# Reading mutations in a minibinder against a Listeria DUF771 protein

The target is a DUF771 domain-containing protein from Listeria.

Target sequence: MDKNISSRETVTLQIDSIFLERIIREEARALLIAAQEKNKTSNSDGDSKYMTRLEFLKYTNMSWNTIQKEFFFNEDFKPHRTLSNNKWRFDRIEATAYFDKWLETNKKD

Starting binder: TIIMLKIKIKRYLTKIINLKKSSPKALKIKKIAKQIIAIVKKPISEKKLEDILDYAQAVVANAKDDDVTEDELVDSMKAAYDEAKDAV

Modelled complex:
Amino acid sequence: MDKNISSRETVTLQIDSIFLERIIREEARALLIAAQEKNKTSNSDGDSKYMTRLEFLKYTNMSWNTIQKEFFFNEDFKPHRTLSNNKWRFDRIEATAYFDKWLETNKKD
Amino acid sequence: TIIMLKIKIKRYLTKIINLKKSSPKALKIKKIAKQIIAIVKKPISEKKLEDILDYAQAVVANAKDDDVTEDELVDSMKAAYDEAKDAV
């Protein structure tokens, strides 16, 4: 009697756990797919003419301090950056091309 | 104009001076901002004032950006100071 009642309640709780885990797993999968879709859209040339400051730091693999010292205030770099809402934006094509040329000139590994 | 550029530089740097933070690095940033304001009262060419204004705008933008660290902000202030000092 106790085992049958306890077994039935255990099975009911186990079924609820299985459903909950499936729902969480499905939501996690949906969030991962949505994050991948967002990343794809953000990386699209048509959607993303400008890089954020953090994107530019990631592209260059340089600290913000170094970028400011080395070329951020150079007259030939200024056209490739702009302020929008107190946040720096970098032309994805021109600022990255400038950095690639700057890096080749400095021959740093 | 020269007078308008000096007013703009002072206006941007006053935003730094009025920051509510009082950490040792925040106090250093405010001290440097006051030093730059004093430097730009001296005779400086219009082109050099435009350059200093660019640095002042960058410092304010960096101060408002929540992913810019205090150390990065100190370095931004030092760069603005060096530009102003070299302009005289």

Every structure and binding effect described here is predicted by computation rather than measured.

## A79L

Problem: Binder A79, in helix 4, has no steady contact with the target. What does leucine do here?

Solution: The mutant is predicted to bind far more tightly and replaces the start as the incumbent, the best design so far. L79 rests against target Q68 and K69, probably burying surface that alanine cannot reach.

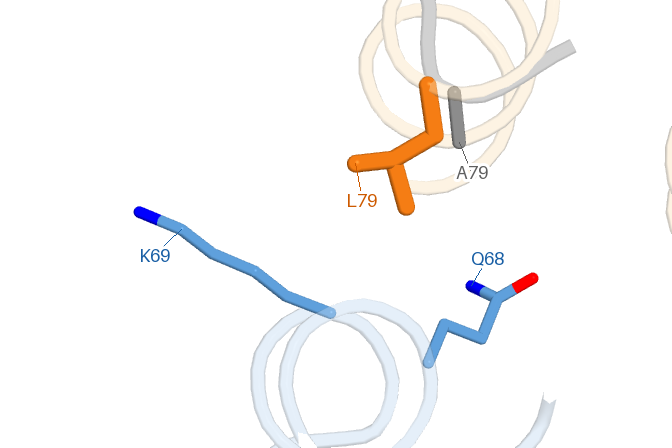
A79L beside target Q68 and K69, with the old side chain gray, the new one orange and target residues blue. The close-ups each come from a single predicted structure, whose polar contacts are dashed; a bond that most other predictions lack is treated as absent in the text.

## N62D/D75N

Problem: Binder N62, in helix 3, hydrogen-bonds to target W64, Q68 and W88, while binder D75, in helix 4, touches target N65. What if amide and acid trade places?

Solution: The modelled interface improves, and both mutations join the incumbent. D62 keeps the bonds to target W64 and Q68, and N75 adds one to target N65. That bond may help, but neither mutation is tested alone.

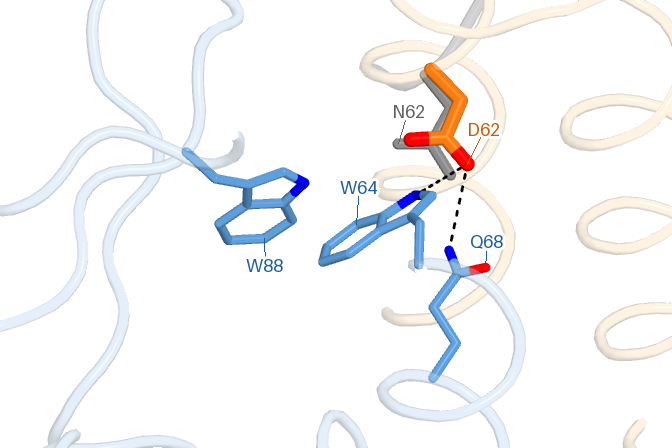
N62D with target W64, Q68 and W88.

## V68I

Problem: V68, in the binder loop between helices 3 and 4, grazes target R53. Does an extra carbon matter?

Solution: Predicted binding is about the same, so the incumbent stays. I68 only brushes target R53 and W64, apparently adding little useful surface.

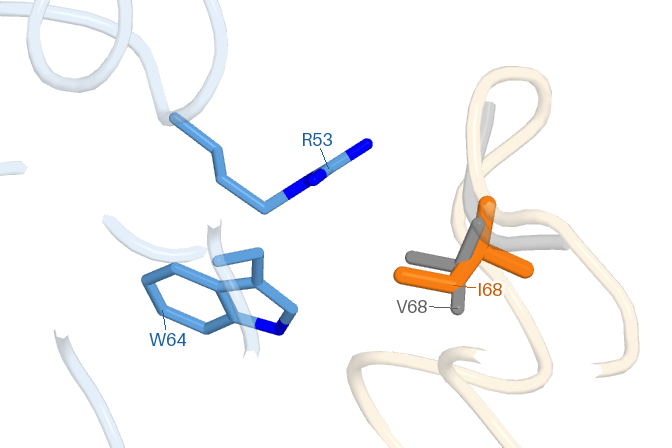
V68I with target R53 and W64.

## D62H

Problem: Binder D62 hydrogen-bonds to target W64 and Q68. How does histidine compare?

Solution: The modelled interaction is about as strong, and D62 remains. H62 lies against target W64 and bonds to W88 instead, so one set of contacts may substitute for another.

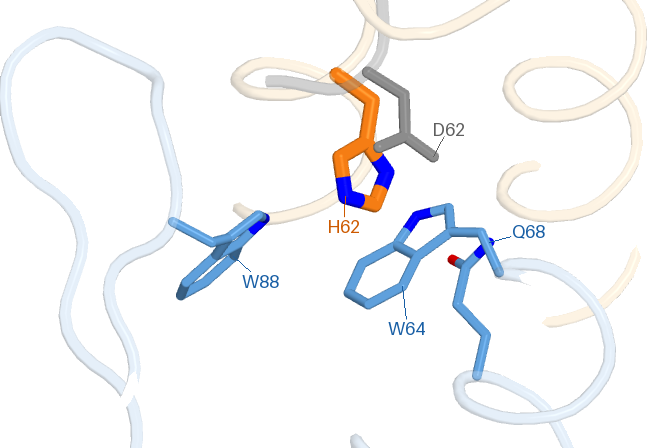
D62H with target W64, Q68 and W88.

## Y55K

Problem: Binder Y55, in helix 3, leans on target F73. What happens with lysine?

Solution: The mutation is predicted to impair binding and is dropped. K55 still reaches target F73, but a flexible, charged chain probably suits that ring less well than another aromatic does.

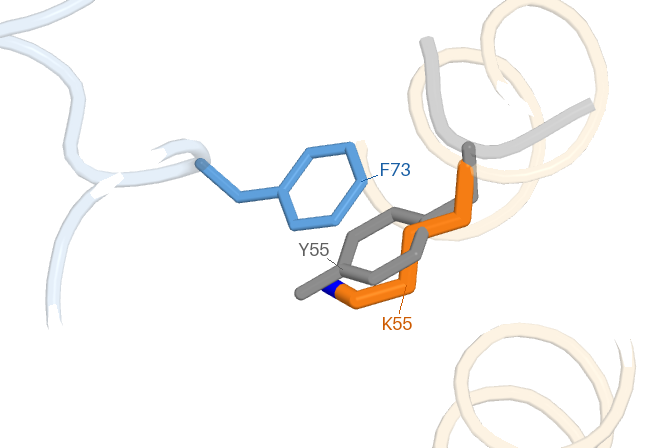
Y55K with target F73.

## E72A

Problem: Binder E72, in helix 4, touches target N65 and forms a backbone hydrogen bond with it. What follows from trimming it to alanine?

Solution: The modelled interface holds level, leaving the incumbent in place. The backbone bond survives and binder S76 gains a bond to target N65, suggesting that the glutamate side chain is dispensable.

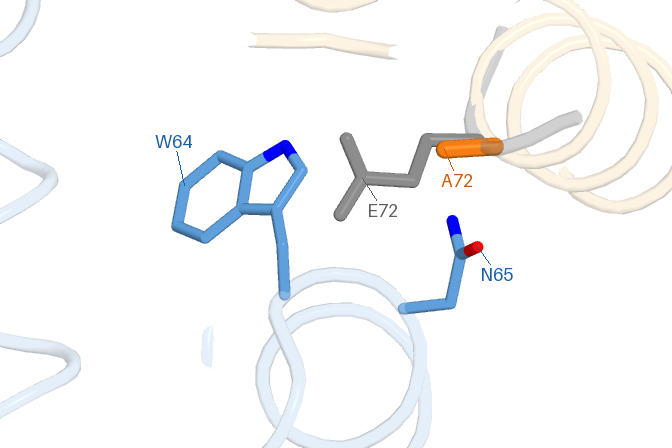
E72A with target W64 and N65.

## D67Y

Problem: Binder loop residue D67 contacts target L54 and has a backbone hydrogen bond with R53. What does an aromatic ring change?

Solution: Predicted binding hardly moves, and D67 is retained. Y67 still meets target L54 but loses the backbone bond. A new contact between binder Q57 and target L83 may partly compensate.

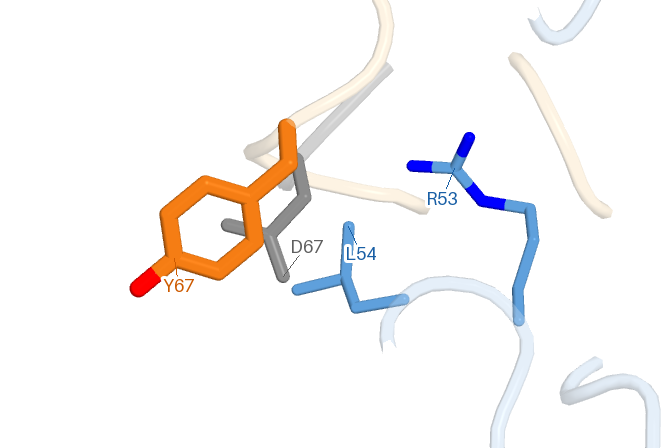
D67Y with target R53 and L54.

## V68Q

Problem: Binder V68 makes only glancing contact with target R53. How does polar glutamine fare?

Solution: This mutant is predicted to bind more weakly, so valine stays. The glutamine makes fuller contact with target R53, yet binder D51 loses its salt bridge to target K78. The local contacts do not explain the result.

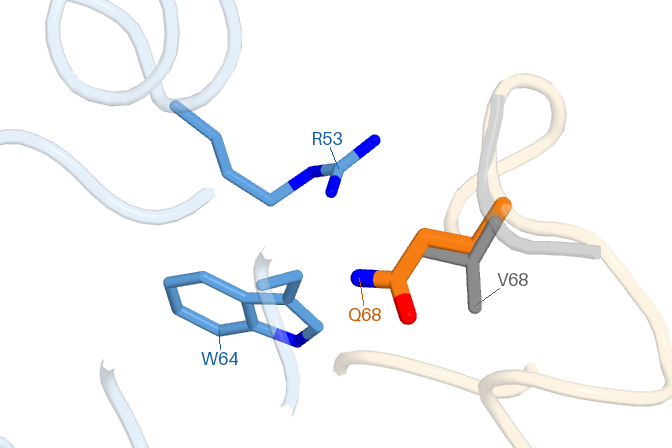
V68Q with target R53 and W64.

## D62S/K64Q

Problem: In binder helix 3, D62 bonds to target W64 and Q68, and binder K64 touches target N86. What if both become neutral?

Solution: The modelled interaction gets weaker, and neither mutation is kept. Binder Q64 gains a hydrogen bond to target N86, but S62 loses aspartate's bonds and scarcely reaches target W64. Serine may be too short, though the two effects cannot be separated.

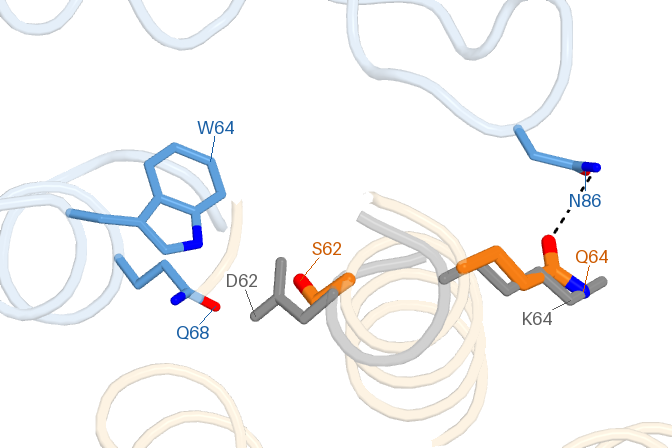
D62S/K64Q with target W64, Q68 and N86.

## A61N/E72D

Problem: Binder A61, in helix 3, sits against target L83 and W88, and binder E72 meets target N65. What comes of enlarging the first and shortening the second?

Solution: The modelled interface deteriorates sharply, and the incumbent stands. N61 loses target W88, D72 only skims target W64 and N65, and binder N75 loses its bond to N65. From this pair alone, either mutation could be responsible.

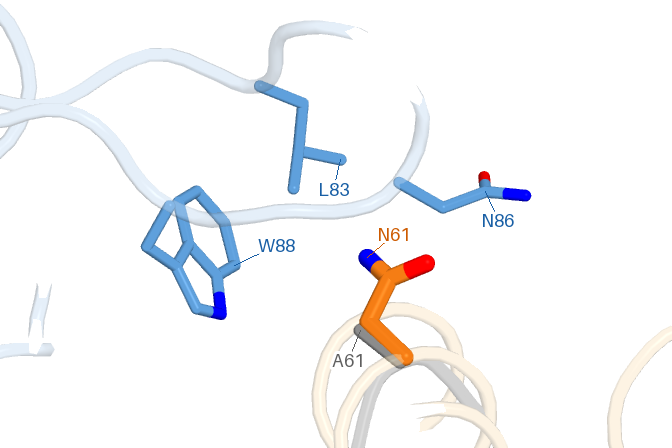
A61N with target L83, N86 and W88, the old binder laid onto the new pose.

## D54Q/A61L

Problem: Binder D54, in helix 3, touches target F73 and forms salt bridges with K78 and R81. Binder A61 meets target L83 and W88. How do a neutral amide and a larger hydrophobe perform?

Solution: Together they are predicted to impair binding greatly, and both are discarded. Q54 trades the salt bridges for a hydrogen bond to target K78, L61 contacts target L83, N86 and W88, and the binder shifts position. Lost charge pairing and crowding are both plausible causes.

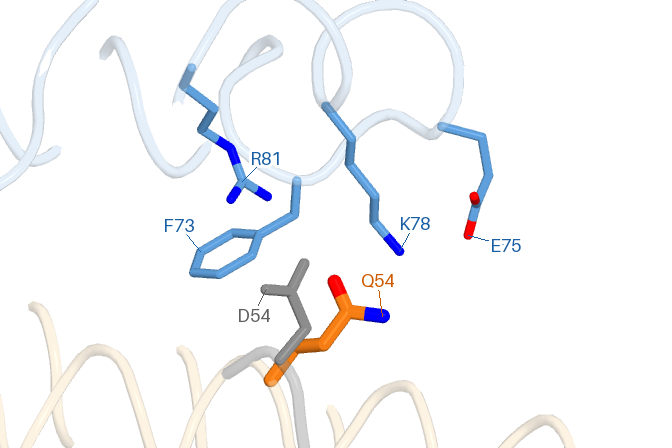
D54Q with target F73, E75, K78 and R81.

## D71N

Problem: Binder D71, in helix 4, lightly brushes target N65. Does its charge matter?

Solution: Predicted binding is essentially unchanged, as is the incumbent. N71 makes the same faint contact, so the charge seems unimportant.

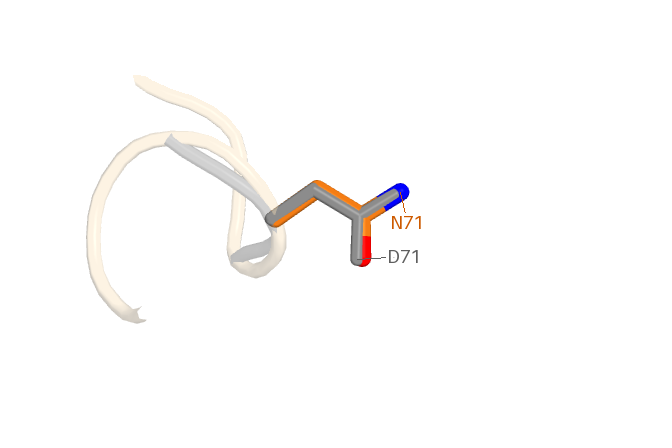
D71N, with no target residue close enough to be drawn.

## D71A

Problem: What if binder D71, just within reach of target N65, shrinks to alanine?

Solution: The modelled interaction keeps about the same strength, and D71 stays. A71 has no steady target contact, which fits a peripheral role for this position.

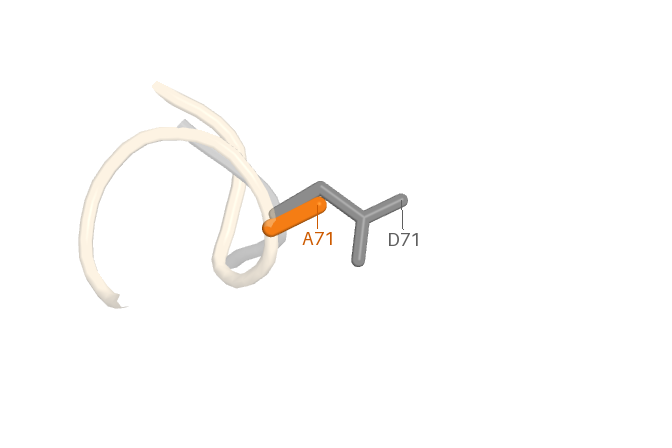
D71A, with no target residue near enough to show.

## A61N

Problem: Binder A61 nestles against target L83 and W88. What does asparagine do on its own?

Solution: The mutant is predicted to bind far more weakly and is set aside. N61 keeps target L83 but loses W88, while binder D51 and D54 lose salt bridges to target K78 and R81, respectively. This mutation alone could therefore account for the A61N/E72D result. Together with the leucine pair, it suggests that this site needs a small side chain.

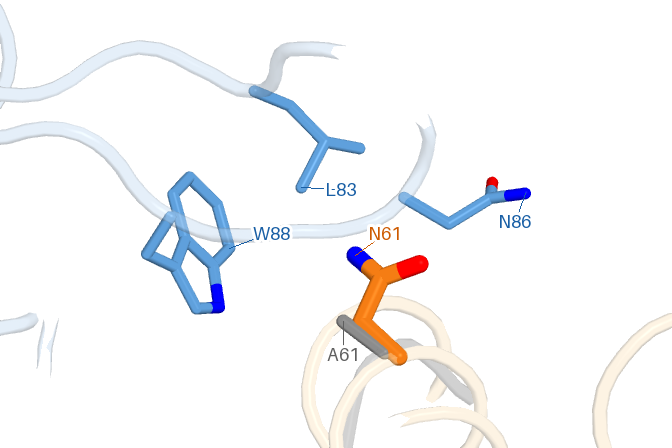
A61N with target L83, N86 and W88.

## A58N

Problem: Binder A58, one turn earlier in helix 3, touches target F73. What does the same substitution do here?

Solution: It is predicted to improve binding and enters the incumbent. N58 hydrogen-bonds to target Q68 and W88 and fits against F72, F73 and W88. These gains seem to outweigh losses elsewhere, including the bond from binder D62 to target Q68.

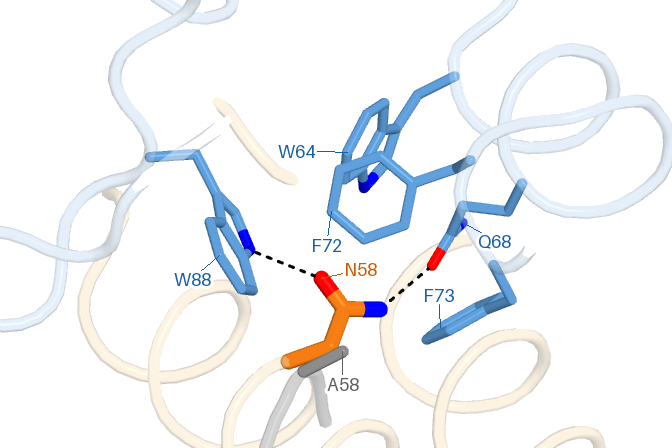
A58N with target W64, Q68, F72, F73 and W88.

## N58S

Problem: Binder N58 bonds to target Q68 and W88 beside F72 and F73. How does a smaller polar residue compare?

Solution: The modelled interface deteriorates, so asparagine is retained. S58 touches only target F73, although binder D62 regains its bond to target Q68. Polarity alone seems insufficient without the amide's reach.

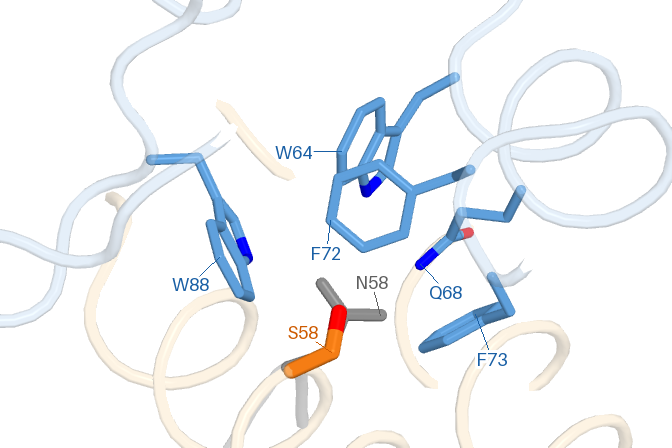
N58S with target W64, Q68, F72, F73 and W88.

## A58N/N62D/D75N/A79L

The best design carries these four mutations and is predicted to bind far more tightly than the start, with a confidently modelled interface.

Final binder: TIIMLKIKIKRYLTKIINLKKSSPKALKIKKIAKQIIAIVKKPISEKKLEDILDYAQNVVADAKDDDVTEDELVNSMKLAYDEAKDAV

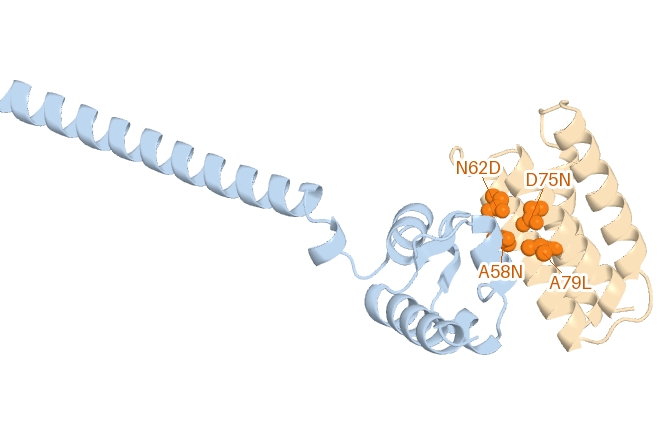
The final complex, with the target pale blue, the binder pale orange and side chains that differ from the start as orange spheres.

What does this target want from a binder? Along binder helix 3, the predictions favor an aromatic at 55 against target F73, and asparagine at 58 to reach target Q68 and W88 among the aromatic rings. Position 62 accepts aspartate or histidine, both of which engage target W64. The best model also keeps acids at binder 51 and 54, opposite the target's K78/R81 patch, although neither is tested alone.

On binder helix 4, the predictions strongly favor leucine over alanine at 79, against target Q68. Asparagine at 75, bonded to target N65, is favored in combination with D62. Binder positions 67, 71 and 72 tolerate the single substitutions tried, without predicted gain.

The predictions argue against lysine at binder 55, serine at 58, glutamine in place of a branched hydrophobe at 68, and the D62S/K64Q pair. Above all, they favor keeping alanine at 61, where every mutant with a larger side chain is predicted to bind far more weakly.